The starting design is a 118-residue nanobody set against a largely helical patch of the FAD assembly factor SdhE from Rhodospirillales.

Target sequence: MAESLDIRRKRLKLLSHQRGMLETSLLLRAFAERFLPDLNADGLDRYEAVVDALDNDLMDWIVGKTPPPAHIDPGIIEIIKNIRNET

Starting nanobody: QVKLEESGGGLVQAGGSLRLSCAASGSALSLWDVGWFRQAPGKEREFVADIRKGDDSTYYADSVKGRFTIYRDNYKNTVYLQMNSLKPEDTAVYYCNARNEGFAKPYWGQGTQVTVSS

In silico complex, binder last:
């Protein structure tokens, strides 16, 4: 059974909060609050790949230590960088 | 949310020029396709100009080609519409929007009025 977009958004919002690292949790919570309601199915696929990443990898991409790999949308990472720079 | 604010509209005589600005917050506009649209009283909103993310390819409605130029300034996080040789038919509220394939709907500004007197 296909998950509805609304249920999927709620699940990804929950997973955005369930991080072991405080900074990634704060950044993904902010992304989810600001942008998650506006994503279509393709956008949700791209965000889910980011949510599935390990915290250390995610932070390395956000601080620019390493580029994100091919399966991670650099557009999502750039939005998260923008959120980080606001604080 | 990407928040867009248009500015630069006003009253101008036919043959004059105006430059509209579409300033953004909440995301870098370089990540978005950005377009200008206009709506005259009693008419449907119509496409004016577009600039695409990536290579900044530009597209124009036939009615404005050669008179209007769209361009992007990433340092100011702003897209501009330079409008030359304005005609009374250009009178409208001008809106910008930002689009990305991962987002369900465009983000729109509130619009800026352009009035061209004869």
């Amino acid at each position: 059974m296909a998950e509805s977009l609304d249920i999927r958004r709620k699940r990804l919002k929950l997973l955005s909060h369930q991080r072991g690292m405080l900074e990634t949790s704060l950044l993904l919570r902010a992304f989810a609050e600001r942008f998650l309601p506006d994503l279509n199915a393709d956008g949700l696929d791209r965000y889910e790949a980011v949510v599935d990443a390990l915290d250390n990898d995610l932070m390395d991409w956000i601080v620019g230590k390493t580029p994100p790999p091919a399966h991670i949308d650099p557009g999502i990472i750039e939005i998260i960088k923008n959120i980080r720079n606001e604080t | 949310q990407v928040k867009l604010e248009e500015s630069g509209g006003g009253l101008v005589q036919a043959g004059g020029s105006l430059r509209l600005s579409c300033a953004a917050s909440g995301s870098a506009l370089s990540l978005w396709d950005v377009g200008w649209f206009r709506q005259a009283p009693g008419k449907e909103r119509e496409f004016v100009a577009d600039i695409r993310k990536g290579d900044d390819s530009t597209y124009y409605a036939d009615s404005v080609k050669g008179r209007f130029t769209i361009y992007r300034d990433n340092y100011k996080n702003t897209v501009y519409l330079q409008m030359n040789s304005l005609k009374p038919e250009d009178t409208a509220v001008y809106y910008c929007n930002a689009r990305n394939e991962g987002f369900a709907k465009p983000y729109w500004g509130q619009g800026t009025q352009v009035t061209v007197s004869s």

Residues are numbered sequentially along each chain, not by an antibody scheme. Every structure here is computed, and every change in binding is a prediction rather than a measurement.

CDR3 makes most of the contacts. The backbones of binder G102 and A104 hydrogen-bond to those of target N40 and D38, while binder F103 lies against target F35, D38 and L39. On either side, binder E101 forms a salt bridge with target R46, and binder Y107 hydrogen-bonds to target D38. In CDR1, L31 rests against target E78 and I79, and framework Q1 makes a backbone hydrogen bond with target R34. Each mutant is built on, and compared with, the best design so far, called the incumbent.

## Mutant 1: A104S

In silico, A104S should leave affinity about where it is. Serine keeps the backbone hydrogen bond to target D38 and gives up alanine's side-chain contact with target N40. That small contact seems dispensable, so the starting design remains the incumbent.

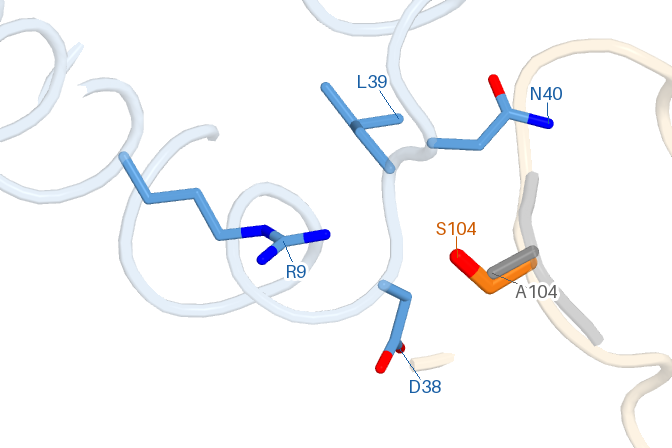
A104S beside target R9, D38, L39 and N40, with the old side chain gray, the new one orange and target residues blue. Throughout, dashed lines are the polar contacts of just the one model drawn; the description keeps to bonds found in a majority of the models.

## Mutant 2: F103G

Predicted affinity for F103G is severely compromised. Glycine removes the ring that covers target F35, D38 and L39, and the mutant has no reliable modelled placement. Losing that nonpolar surface, perhaps along with some loop stiffness, is the likely cause.

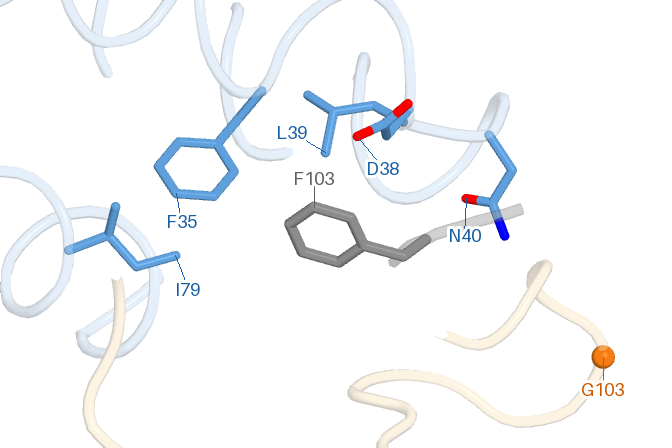
F103G laid onto the earlier design's pose, with target F35, D38, L39, N40 and I79.

## Mutant 3: A104P

With A104P on the binder, predicted binding falls far below the incumbent's. Alanine pairs its backbone with target D38, whereas the proline mutant cannot be placed with confidence. Proline lacks an amide hydrogen and restricts the backbone, either of which could spoil that pairing.

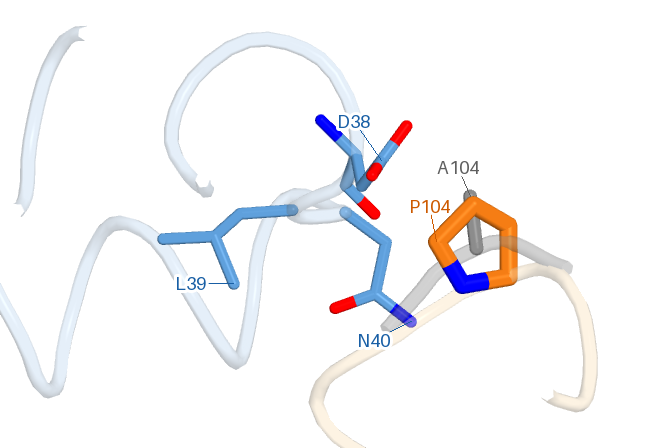
A104P near target D38, L39 and N40.

## Mutant 4: A104Y

In this binder, A104Y is expected to reduce binding. The position of the nanobody becomes uncertain, leaving no new contacts to interpret. A broad, rigid ring may be hard to accommodate where the backbone must approach target D38.

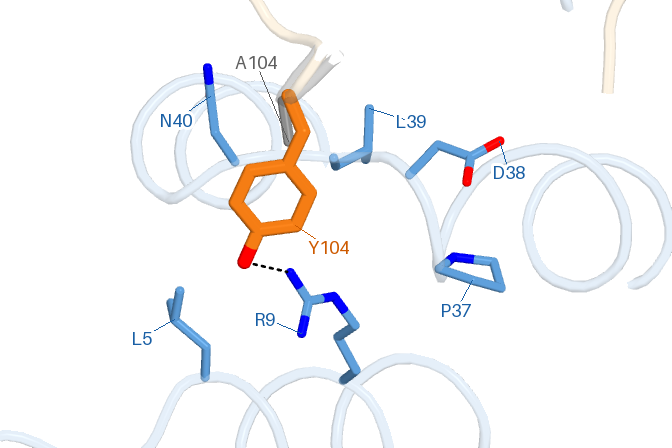
A104Y with target L5, R9, P37, D38, L39 and N40.

## Mutant 5: S27I

In silico, S27I should raise affinity greatly. In CDR1, serine only grazes target N82, whereas isoleucine settles against target I79. Binder V2 also gains contact with target F35 and binder A28 with target E78, though binder Q1 loses its backbone bond to target R34. Covering nonpolar surface between the target's helices probably drives the gain. This mutant becomes the incumbent.

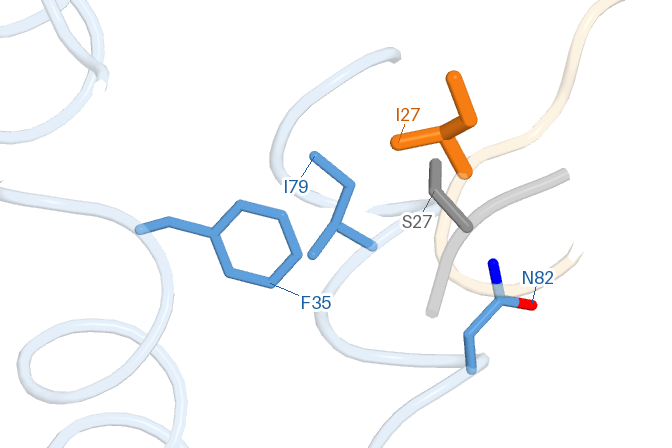
S27I with target F35, I79 and N82.

## Mutant 6: L31I

The predicted affinity of L31I is compromised. In the incumbent, leucine touches target P74 and E78; isoleucine meets G75, E78 and I79 instead. Binder G26 gains a backbone bond to target R34, but binder I27 moves from target I79 to F35, and binder A28 leaves target E78. Branching closer to the backbone may push CDR1 into a poorer fit, so leucine stays.

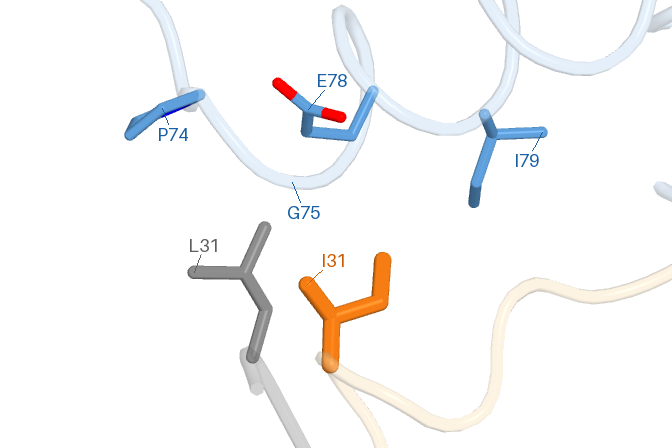
L31I with target P74, G75, E78 and I79.

## Mutant 7: F103M

F103M on the binder sends predicted binding far below the incumbent's. Phenylalanine now touches target I79 as well as F35, D38 and L39, and its backbone bonds to target N40. Methionine yields no trustworthy complex. Since glycine also fares badly, the site seems to need the flat aromatic ring, which a flexible hydrophobic chain cannot imitate.

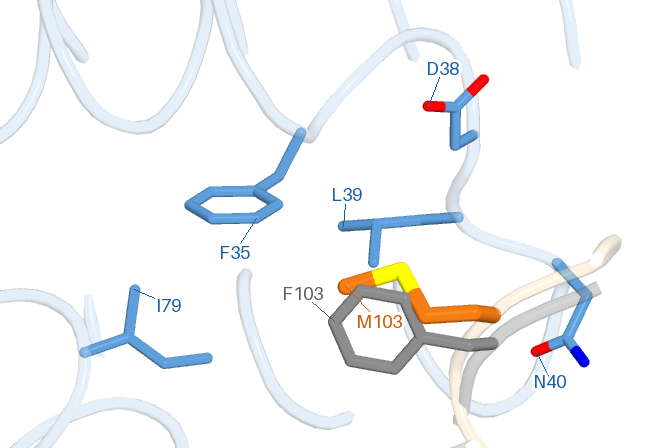
F103M with target F35, D38, L39, N40 and I79.

## Mutant 8: A28S

In this binder, A28S makes no appreciable difference to predicted binding. Serine keeps alanine's contact with target E78 and adds a hydrogen bond to it. Such a bond may only replace those both groups make with water. The incumbent stands.

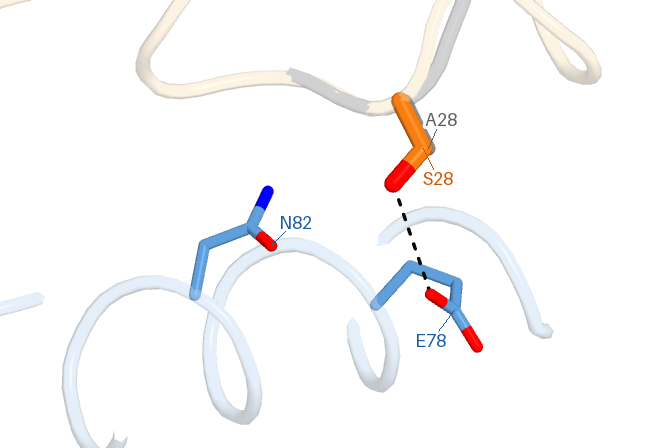
A28S beside target E78 and N82.

## Mutant 9: G102Q

In silico, G102Q should lower affinity sharply. Glycine pairs its backbone with target N40, and with glutamine there is no dependable arrangement of the two proteins. The long side chain may be awkward to fit here, but there are no contacts to confirm this.

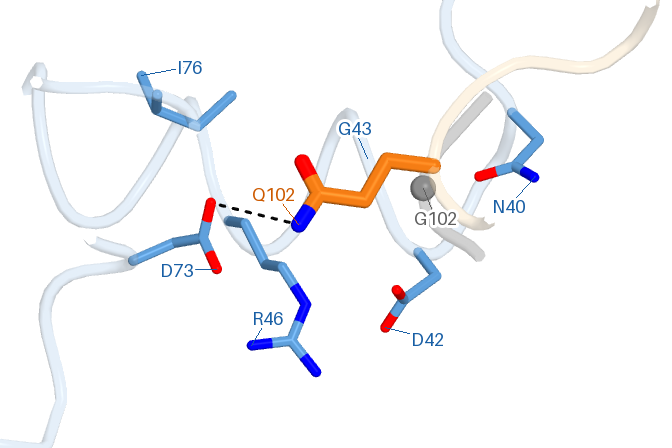
G102Q with target N40, D42, G43, R46, D73 and I76.

## Mutant 10: G26H

Predicted affinity for G26H is essentially unaltered. Glycine merely skims target F35, I79 and N82. Histidine hydrogen-bonds to target R34 and E86, leans on F35 and E86, and bonds through its backbone to N82. Meanwhile binder F103 loses contact with target F35, which may cancel these gains. The edit is not kept.

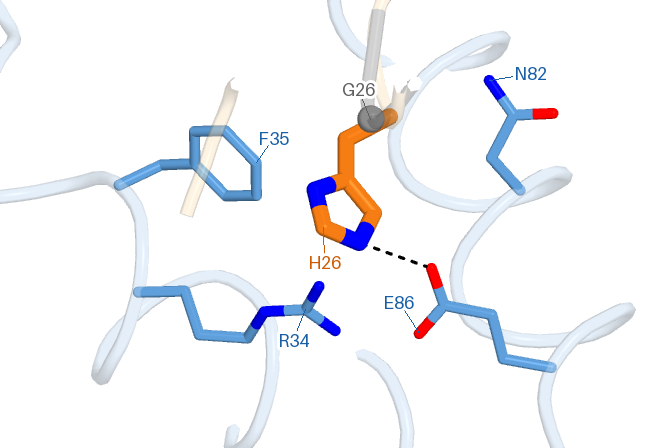
G26H with target R34, F35, N82 and E86.

## Mutant 11: G102R

With G102R on the binder, predicted binding drops steeply against the incumbent. Arginine keeps the backbone bond to target N40, forms salt bridges with target D42 and D73, and presses against G43, R46 and D73. However, its positive charge sits close to target R46, and binder E101 loses its salt bridge and packing with that residue. Repulsion and crowding plausibly outweigh the new ion pairs.

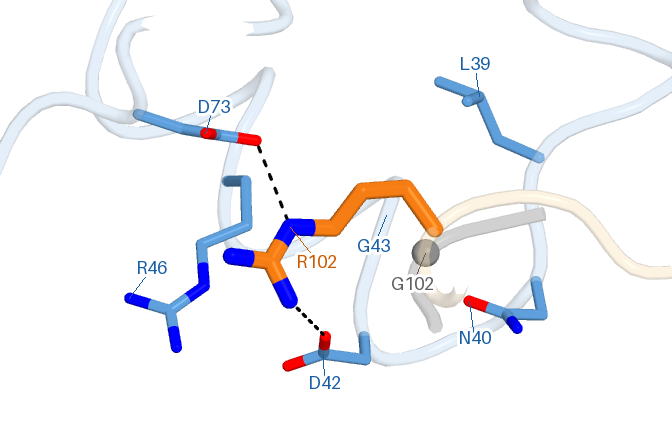
G102R with target L39, N40, D42, G43, R46 and D73.

## Mutant 12: G102N

In this binder, G102N is expected to leave binding about the same. Asparagine keeps the bond to target N40, touches target G43 and hydrogen-bonds to target R46 and D73. Binder E101 again loses target R46 and now lies near the like-charged target D73, so the new bonds may just cover that cost. A short neutral side chain appears tolerable where longer ones are not, but glycine stays.

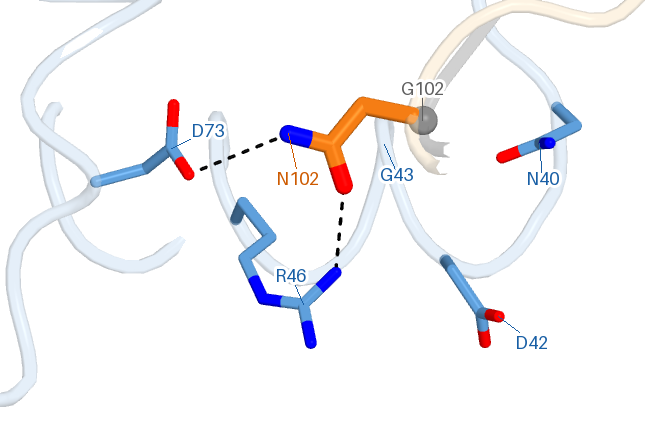
G102N with target N40, D42, G43, R46 and D73.

## Mutant 13: A28P

In silico, A28P should raise affinity. Proline keeps alanine's contact with target E78 and extends to target I79, while binder I27 shifts from I79 to target F35. The ring probably adds nonpolar coverage, which serine does not, and may stiffen CDR1 in a useful shape. The new incumbent carries S27I+A28P.

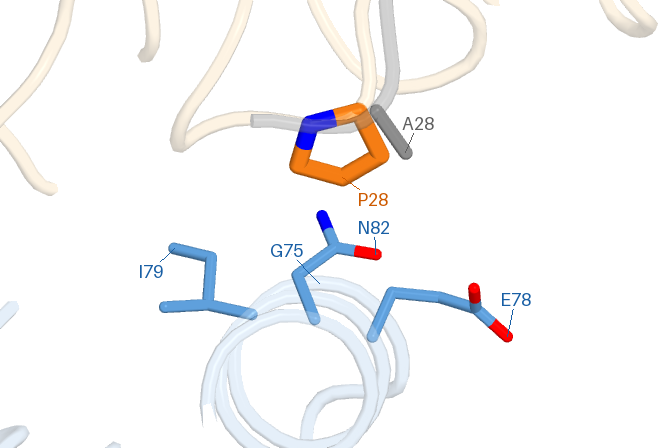
A28P with target G75, E78, I79 and N82.

## Mutant 14: Y107S

Y107S leaves predicted affinity severely compromised. Tyrosine both lies against target D38 and hydrogen-bonds to it, while serine makes no lasting contact with the target. Binder Q1 regains its backbone bond to target R34, and binder I27 replaces P28 at target I79. Serine has a hydroxyl but apparently lacks the reach to use it.

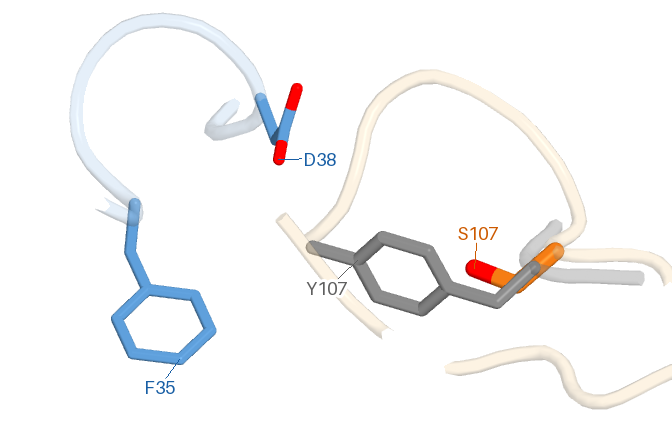
Y107S near target F35 and D38.

## Mutant 15: Y107W

With Y107W on the binder, predicted binding is far below the incumbent's. Tryptophan still touches target D38 but makes no hydrogen bond to it, and a new contact between binder L31 and target G75 does not compensate. Both replacements lose that bond, suggesting that tyrosine's value lies in holding a hydroxyl at the right distance.

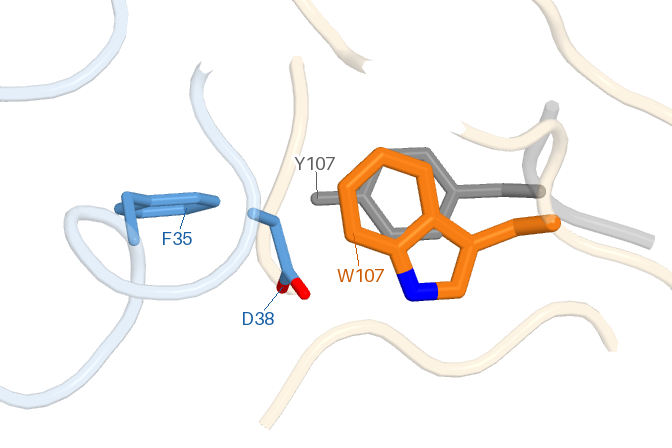
Y107W near target F35 and D38.

## Mutant 16: G26V

In this binder, G26V is predicted to boost binding. Where glycine only brushes target F35 and I79, valine nestles among target R34, F35, N82, I83 and E86 and makes a backbone bond to N82. Binder K3 and Y107 gain contact with target F35 as binder V2 loses it. Unlike histidine, tried on an earlier incumbent, valine reaches target I83 and leaves binder F103 against F35. A compact nonpolar group seems to fit better, and this mutant takes over.

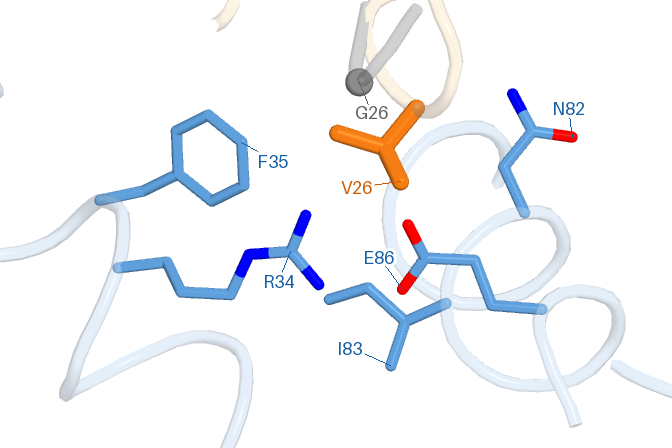
G26V with target R34, F35, N82, I83 and E86.

## Mutant 17: A104K

In silico, A104K should not noticeably alter affinity. Lysine keeps the backbone bond to target D38, runs along target D38, L39 and N40, and hydrogen-bonds to the backbone of target P37. Its charge also approaches target R9, which may offset those additions. Length alone is evidently tolerated here if the side chain can bend. Alanine stays.

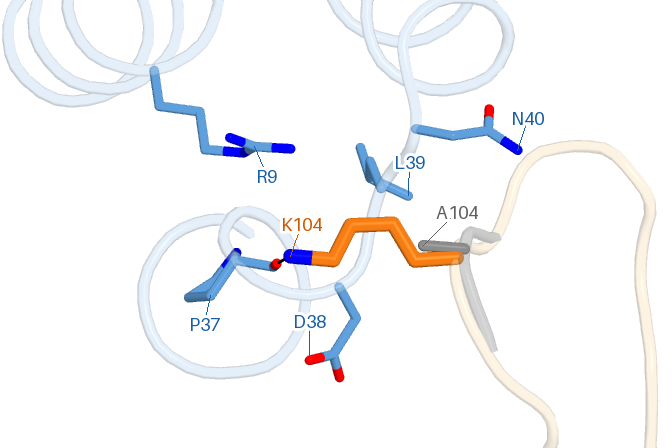
A104K with target R9, P37, D38, L39 and N40.

## The resulting design

The best design overall is G26V+S27I+A28P, three adjacent edits in CDR1. It has a confidently modelled interface and is predicted to bind far better than the start.

Final sequence: QVKLEESGGGLVQAGGSLRLSCAASVIPLSLWDVGWFRQAPGKEREFVADIRKGDDSTYYADSVKGRFTIYRDNYKNTVYLQMNSLKPEDTAVYYCNARNEGFAKPYWGQGTQVTVSS

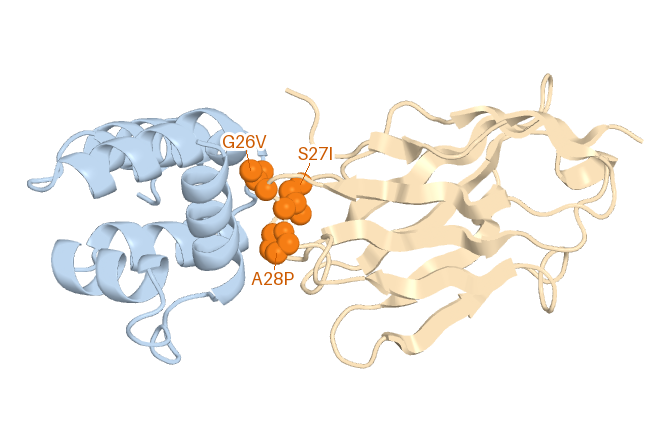
The final complex, target pale blue and binder pale orange, with side chains that differ from the start as orange spheres.

## What SdhE wants from a binder

The predictions favor a CDR3 that pairs its backbone with target D38 and N40, with phenylalanine at binder 103 over target F35 and L39, and tyrosine at binder 107 bonded to target D38. Binder 102 is best left as glycine, which preserves the salt bridge from binder E101 to target R46, although asparagine is tolerated. Binder 104 accepts alanine, serine or lysine.

In CDR1 they favor nonpolar side chains over the target's F35, I79 and I83: valine at binder 26, isoleucine at 27 and proline at 28, with leucine kept at 31. Extra side-chain hydrogen bonds at 26 or 28 bring no predicted gain. On the same evidence, avoid glutamine or arginine at binder 102, proline or tyrosine at 104, isoleucine at 31, and edits that remove the ring of F103 or the hydrogen bond of Y107.